# Reading a nanobody's interface with the histidine utilization repressor

The starting design is a 121-residue nanobody that rests all three CDR loops, and some framework, against the histidine utilization repressor of Enterobacteriaceae.

Target sequence: MYSSRSRSAPAPFYETVKQDICKKIADGVWQPHDRIPSEAELVAQYGFSRMTINRALRELTDEGWLVRLQGVGTFVAEPKRPVRAV

Starting nanobody: QVQLQESGGGLVQPGGSLRLSCAASGRISSDYYMSWFRQAPGKEREFVAVALGSDGYTFYADSVQGRFTVSRDDAKNTVYLQMNSLKPEDTAVYYCAIFIRVSRGSYYQYWGQGTQVTVSS

Predicted structure:
């Protein structure tokens, strides 16, 4: 079954980056709270444009896979959990 | 608005220790991270340490790994930086920062005023 949107073309480059990162998380290569390579390091690693890498990271962050903290780094998010009460 | 107040800076000899504190006040959601940065004269501000969550996870810059320890007291909205084995290279103004979630994937960053740490022989 496909997603809620029509699938009509092969995955774009940013989707490839997303799939690779998610696979590393799923395989346990990166654990929750681990720092992943920087945007610049990922550009060098994949050879894709900065815009492609940035989009992949932004989408993964929006989807709850990553936490991006400006000036600090990008980290694997904790699996979704209820917010603990005070 | 969130306000941050650092304290605990001072003058110390090489090999000494200091403990910095940063108290946050104002409206703070439960989804936040607290971090330490530092700026030496003539240099760019650099990351030192971050407390990544309520579960005690932390991350450190390579230059301080093994010597500095960051911790949080969520009841007091306070972050601490225990600095051991201090070196002259650690001399800087140390800034506290808090990252507060404002929307999905988005954090707003607030800064303290800084506290001076001087390590001199």
């Amino acid at each position: 079954m496909y997603s809620s949107r029509s699938r009509s073309a092969p995955a774009p480059f940013y989707e490839t980056v997303k799939q690779d990162i998610c696979k590393k998380i799923a395989d346990g290569v990166w654990q929750p709270h681990d720092r992943i390579p920087s945007e610049a390091e990922l550009v060098a690693q994949y050879g894709f444009s900065r815009m492609t890498i940035n989009r992949a990271l932004r989408e993964l962050t929006d989807e709850g896979w990553l936490v991006r903290l400006q000036g600090v780094g990008t980290f694997v998010a904790e699996p979704k959990r209820p917010v603990r009460a005070v | 608005q969130v306000q941050l107040q650092e304290s605990g800076g001072g003058l110390v000899q090489p090999g000494g220790s200091l403990r910095l504190s940063c108290a946050a006040s104002g409206r703070i959601s439960s989804d936040y991270y607290m971090s330490w940065f530092r700026q030496a004269p003539g240099k760019e501000r650099e990351f030192v340490a971050v407390a990544l969550g309520s579960d005690g996870y932390t991350f450190y810059a390579d230059s301080v790994q093994g010597r500095f320890t960051v911790s949080r007291d969520d009841a007091k909205n306070t972050v601490y930086l225990q600095m051991n084995s201090l070196k002259p290279e650690d001399t800087a103004v140390y800034y506290c920062a808090i990252f507060i979630r404002v929307s999905r994937g988005s954090y707003y960053q607030y800064w303290g005023q800084g506290t001076q740490v001087t390590v001199s022989s």

Numbering runs sequentially along each chain, without an antibody scheme. The binder's Tyr33, Phe99 and Tyr107 gather around target Leu69, which lies on a strand. CDR2 meets target His33, Arg35 and Phe75, framework residues cover target Gly71 and Val72, and CDR3 reaches a target helix at Asp62.

Every structure and outcome here is computed, and none is measured. Each mutant is compared with the baseline, the best design so far, and its swaps carry forward only if it does better.

## CDR2 and the reach of CDR3

Q: Binder Tyr57, in CDR2, rests against target His33. If Tyr57Leu were made, would predicted binding suffer?

A: Yes, it would. The mutant finds no reliable placement, which suggests that leucine is a poor substitute for a flat ring against histidine.

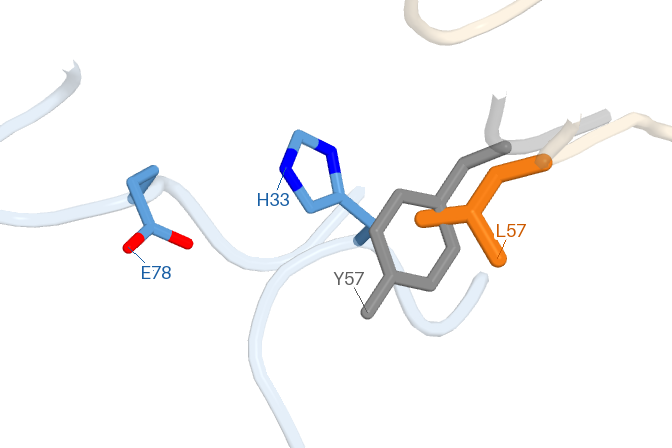
Tyr57Leu near target His33 and Glu78, with the old side chain gray, the new one orange and target residues blue. Each close-up shows one of several predicted models, with close polar atoms joined by dashes; a bond that most other predictions lack is treated as absent in the text.

Q: Binder Arg104, in CDR3, leans on target Asp62 and hydrogen-bonds to its backbone. Does Arg104Gln, paired with Tyr57Trp opposite target His33, push predicted affinity up or down?

A: Up, and both swaps enter the baseline. Trp57 spans target His33 and Phe75, while Gln104 touches target Asp62 and Gly64 without the hydrogen bond. Binder Phe37 and Val50 let go of target Val72, and binder Leu52 leaves Phe75. The broader ring may outweigh those losses, but this pair alone cannot assign credit.

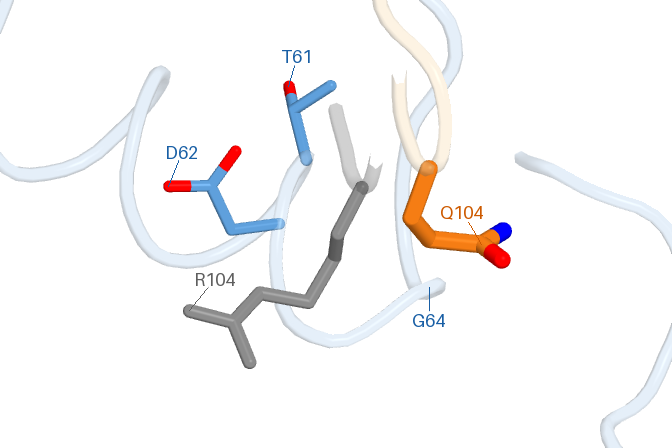
Arg104Gln beside target Thr61, Asp62 and Gly64.

Q: Binder Gly53, in CDR2, has no lasting contact with the target. Is Gly53Ser a predicted improvement over the baseline?

A: No, it is about on par, so glycine stays. Serine also stays clear of the target, probably leaving its hydroxyl nothing to add.

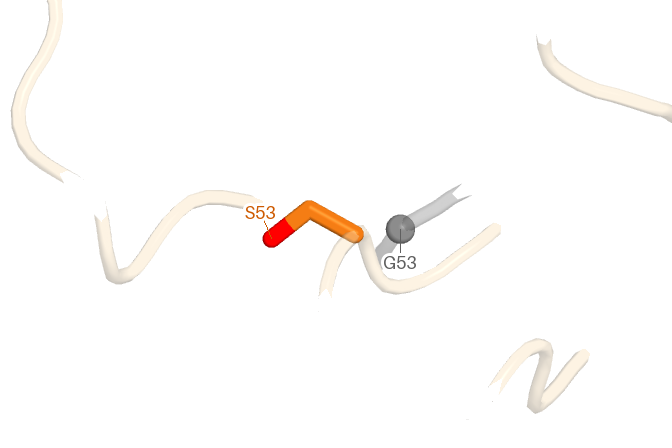
Gly53Ser, with no target residue near enough to draw.

## CDR1 and CDR3 along the target's strand

Q: Binder Tyr33, in CDR1, covers target Val67 and Leu69. Would you rate Tyr33Val positive, negative or null for predicted affinity?

A: Strongly negative, most likely. No convincing complex forms. Valine is hydrophobic, but it is probably too short to cover this patch.

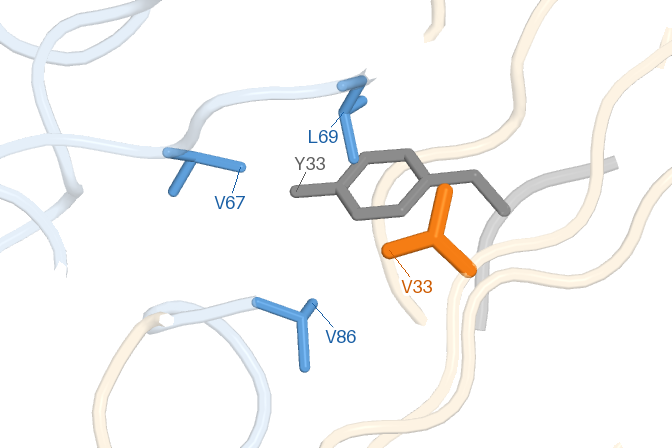
Tyr33Val with target Val67, Leu69 and Val86.

Q: Binder Trp57 lies on target His33 and Phe75, and Tyr107 of CDR3 on target Val67 and Leu69. With Trp57Gln and Tyr107Trp, would predicted binding suffer?

A: Yes, badly, and the docking becomes uncertain. Lost aromatic surface at 57, extra bulk at 107, or both could be responsible.

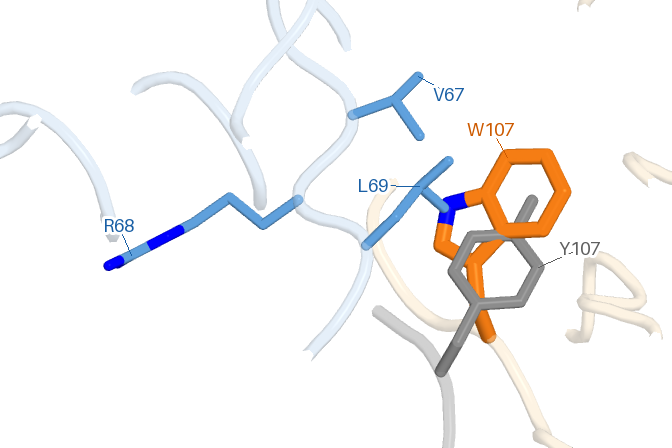
Tyr107Trp beside target Val67, Arg68 and Leu69.

Q: In CDR3, Gly105 shares a backbone-to-backbone hydrogen bond with target Arg68, and Ser106 grazes target Thr61 and Asp62. In your view, do Gly105Val and Ser106Tyr together move modelled affinity up or down?

A: Far down. The binder has no dependable position, perhaps because the larger side chains crowd the loop away from the strand.

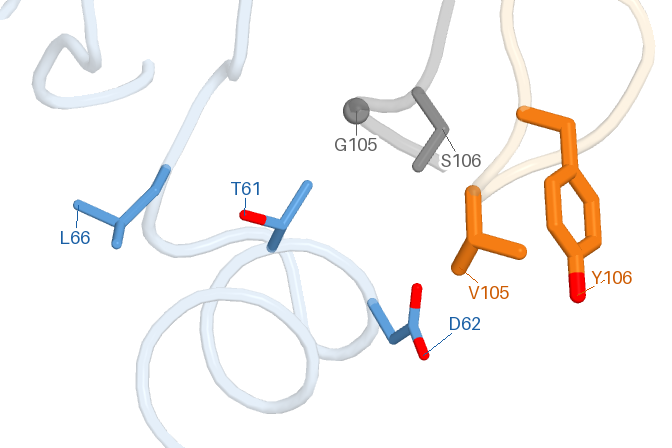
Gly105Val and Ser106Tyr laid onto the earlier design's pose, near target Thr61, Asp62 and Leu66.

Q: Take the same two binder residues, one bonded to target Arg68 and one brushing the helix. Is Gly105Ser with Ser106Lys expected to improve on the baseline?

A: No, it is a step backward. Ser105 touches target Thr61 and hydrogen-bonds to Asp62, but the Arg68 bond is gone and Lys106 finds no steady partner. The new contacts may be worth less than the backbone pairing.

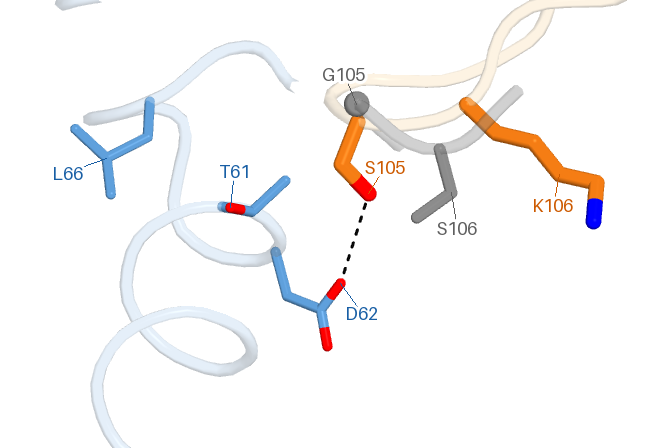
Gly105Ser and Ser106Lys near target Thr61, Asp62 and Leu66.

Q: Tyr33Phe removes only the hydroxyl from the binder ring on target Val67 and Leu69. Is that positive, negative or null for computed affinity?

A: Negative, most likely. Phe33 keeps Leu69 but loses Val67, so the hydroxyl may extend the ring's reach or help orient it.

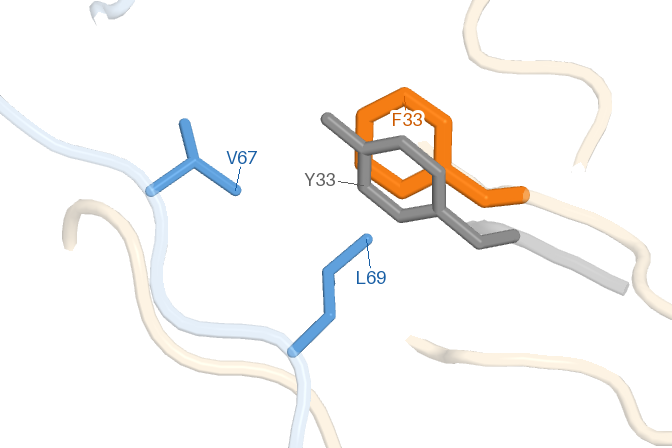
Tyr33Phe beside target Val67 and Leu69.

Q: Binder Gly105 bonds to target Arg68, while binder Tyr107 covers the flanking Val67 and Leu69. If Gly105Ile and Tyr107Ile were made, would modelled binding suffer?

A: Yes, severely. No trustworthy arrangement emerges. Branched isoleucine might obstruct the backbone's approach at 105 and cover too little at 107, though the effects cannot be separated.

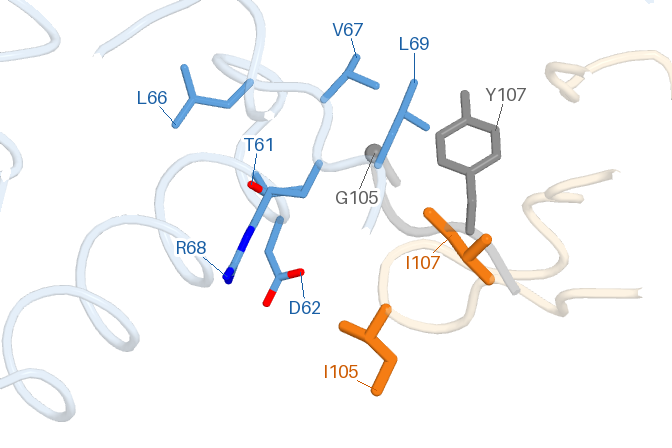
Tyr107Ile and Gly105Ile laid onto the earlier design's pose, with target Thr61, Asp62 and Leu66 through Leu69.

## The margins of the interface

Q: Binder Ser103, in CDR3, holds no steady contact with the target. Would you say Ser103Gly pushes predicted affinity up or down?

A: Up, and it joins the baseline. Gly103 has no steady contact either, but binder Gly105 gains a backbone-to-backbone hydrogen bond with target Thr61, and binder Phe37 regains target Val72. Glycine allows backbone angles that other residues resist, which may let the loop settle closer.

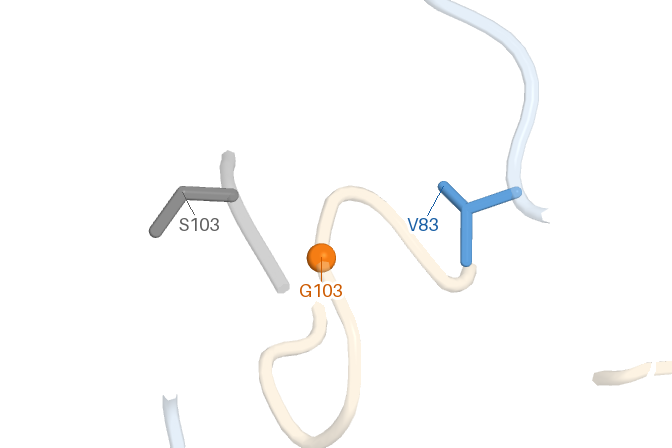
Ser103Gly with target Val83.

Q: Binder Tyr32, in CDR1, also lacks a regular partner on the target. Is Tyr32Asn a predicted improvement?

A: Yes, and this mutant becomes the baseline. Asn32 does not engage the target either, so the contacts leave the gain unexplained.

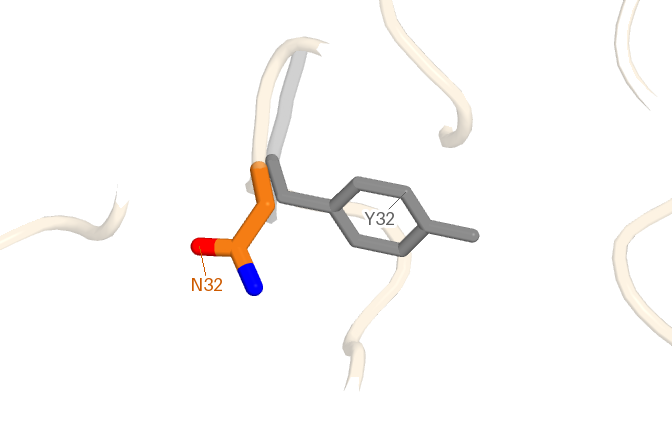
Tyr32Asn, with no target residue within drawing range.

## The rings facing target Phe75 and Leu69

Q: Binder Trp57 bridges target His33 and Phe75. How do you rate Trp57Arg for predicted affinity: positive, negative or null?

A: Very negative, most likely. The mutant cannot be placed with confidence. A flexible, charged side chain probably suits these two rings much less than a rigid indole does.

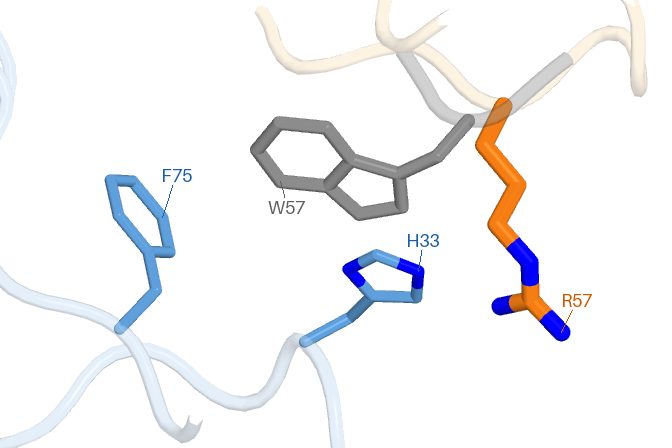
Trp57Arg laid onto the earlier design's pose, beside target His33 and Phe75.

Q: Trp57Val alters that same bridge, and Arg101Glu reverses a CDR3 charge that has no steady target contact. If both were made, would predicted binding suffer?

A: Yes, greatly, with no clear binding mode left. Losing the ring is a plausible cause, though the charge reversal may contribute.

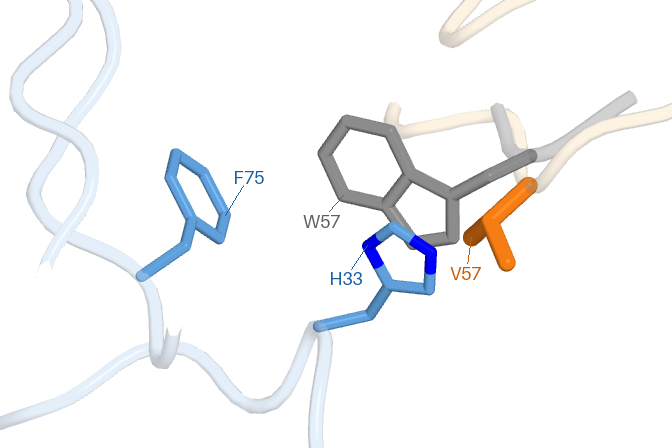
Trp57Val laid onto the earlier design's pose, beside target His33 and Phe75.

Q: Binder Phe59, in CDR2, touches target Arg35, Val72 and Phe75, and binder Gly105 now bonds to target Thr61 and Arg68. Do Phe59Trp and Gly105Leu send computed affinity up or down?

A: Sharply down. Trp59 keeps Arg35 and Phe75 but loses Val72. Leu105 only skims target Thr61 and Gly64, without the backbone bonds. That loss may matter most, but neither swap is tested alone.

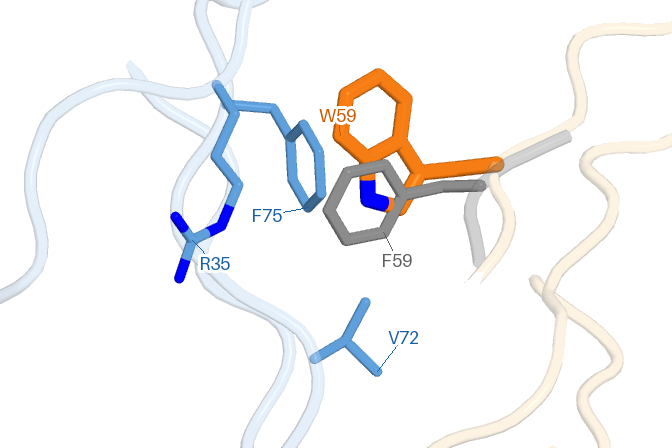
Phe59Trp among target Arg35, Val72 and Phe75.

Q: Binder Phe99, in CDR3, sits against target Leu69 and Val72. Is Phe99Trp expected to bind better than the baseline?

A: No, it is a step back. Trp99 touches the same residues, so the contacts do not explain the drop. The larger ring may fit less comfortably.

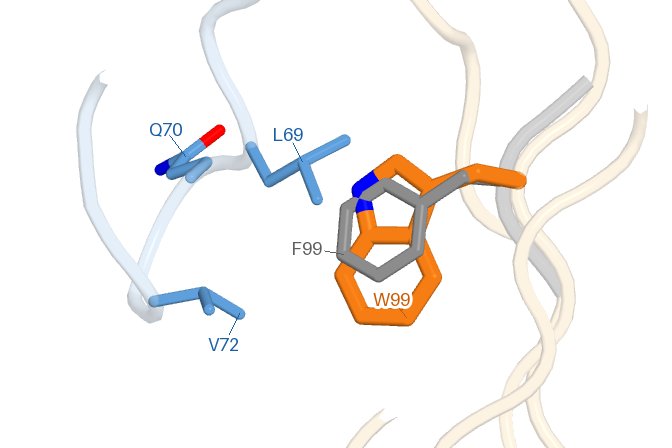
Phe99Trp near target Leu69, Gln70 and Val72.

Q: Trp57Tyr restores the binder's original residue where tryptophan meets target His33 and Phe75. Is it positive, negative or null for modelled affinity?

A: Most likely negative, by a wide margin. Tyr57 retains His33 but misses Phe75. This single swap shows that tryptophan itself matters in the current baseline, probably because it reaches both rings.

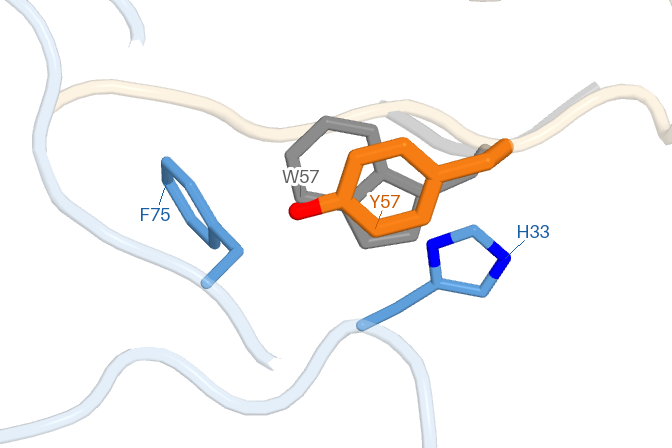
Trp57Tyr beside target His33 and Phe75.

Q: Binder Tyr33 still lies over target Val67 and Leu69. If Tyr33Glu were made, would predicted binding suffer?

A: Yes, heavily. The complex has no well-defined arrangement, likely because glutamate removes the ring and brings a charge to a hydrophobic patch.

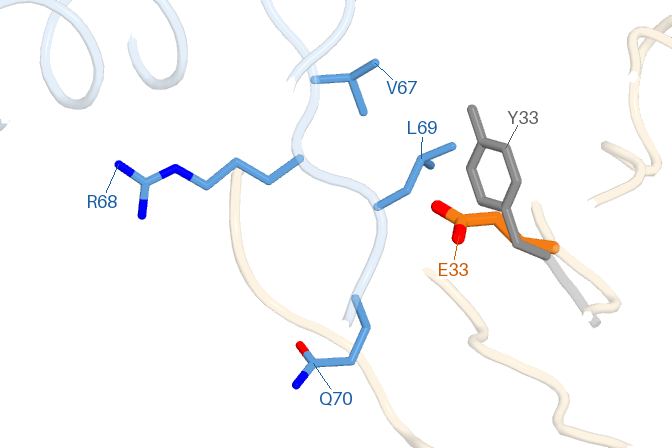
Tyr33Glu with target Val67, Arg68, Leu69 and Gln70.

Q: Phe99Ile puts a branched side chain where the binder's ring meets target Leu69 and Val72. Does predicted affinity go up or down?

A: Far down. Ile99 keeps only Leu69. Binder Gly105 also loses its bond to target Arg68, and binder Tyr107 leaves target Val67 and Leu69. Phe99 therefore seems to help position the rest of CDR3.

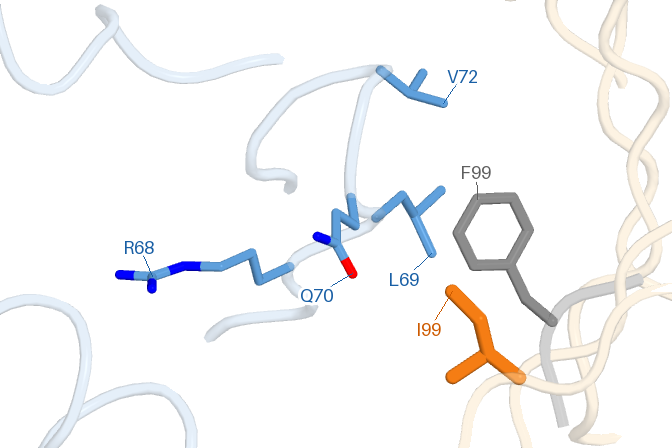
Phe99Ile with target Arg68, Leu69, Gln70 and Val72.

## The whole interface

The best design carries Tyr32Asn, Tyr57Trp, Ser103Gly and Arg104Gln. It is predicted to bind far better than the starting design, with moderate confidence in the modelled interface.

Final nanobody: QVQLQESGGGLVQPGGSLRLSCAASGRISSDNYMSWFRQAPGKEREFVAVALGSDGWTFYADSVQGRFTVSRDDAKNTVYLQMNSLKPEDTAVYYCAIFIRVGQGSYYQYWGQGTQVTVSS

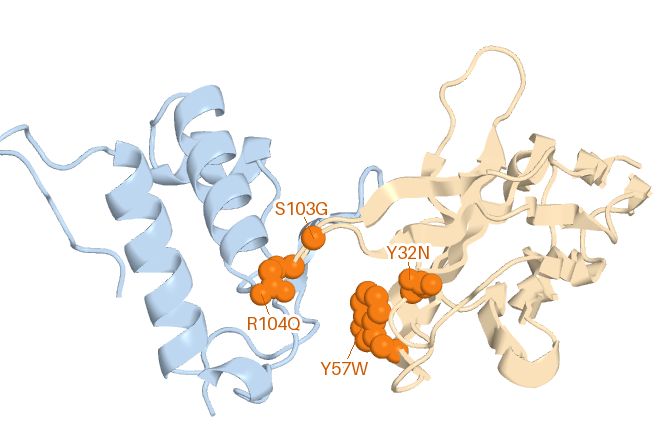
The final complex, with the target pale blue, the binder pale orange and side chains that differ from the start as orange spheres.

The predictions favor aromatic side chains of particular sizes on this target. On the binder, that means Tyr33 and Tyr107 over target Val67 and Leu69, Phe99 against target Leu69 and Val72, Trp57 across target His33 and Phe75, and Phe59 against target Arg35, Val72 and Phe75. Single swaps support the choices at 33, 57 and 99, while those at 59 and 107 rest on paired swaps.

They also favor a CDR3 that can bond backbone to backbone with target Thr61 and Arg68, with glycine at binder positions 103 and 105. Every mutant replacing Gly105 fares worse, although each carries a second swap. Asparagine is preferred to tyrosine at binder position 32, for reasons the contacts do not reveal.

By the same predictions, avoid aliphatic or charged replacements at binder positions 33 and 57, a larger ring or a branched side chain at 99, and added bulk at 105. Even exchanging one aromatic residue for another can cost predicted affinity here.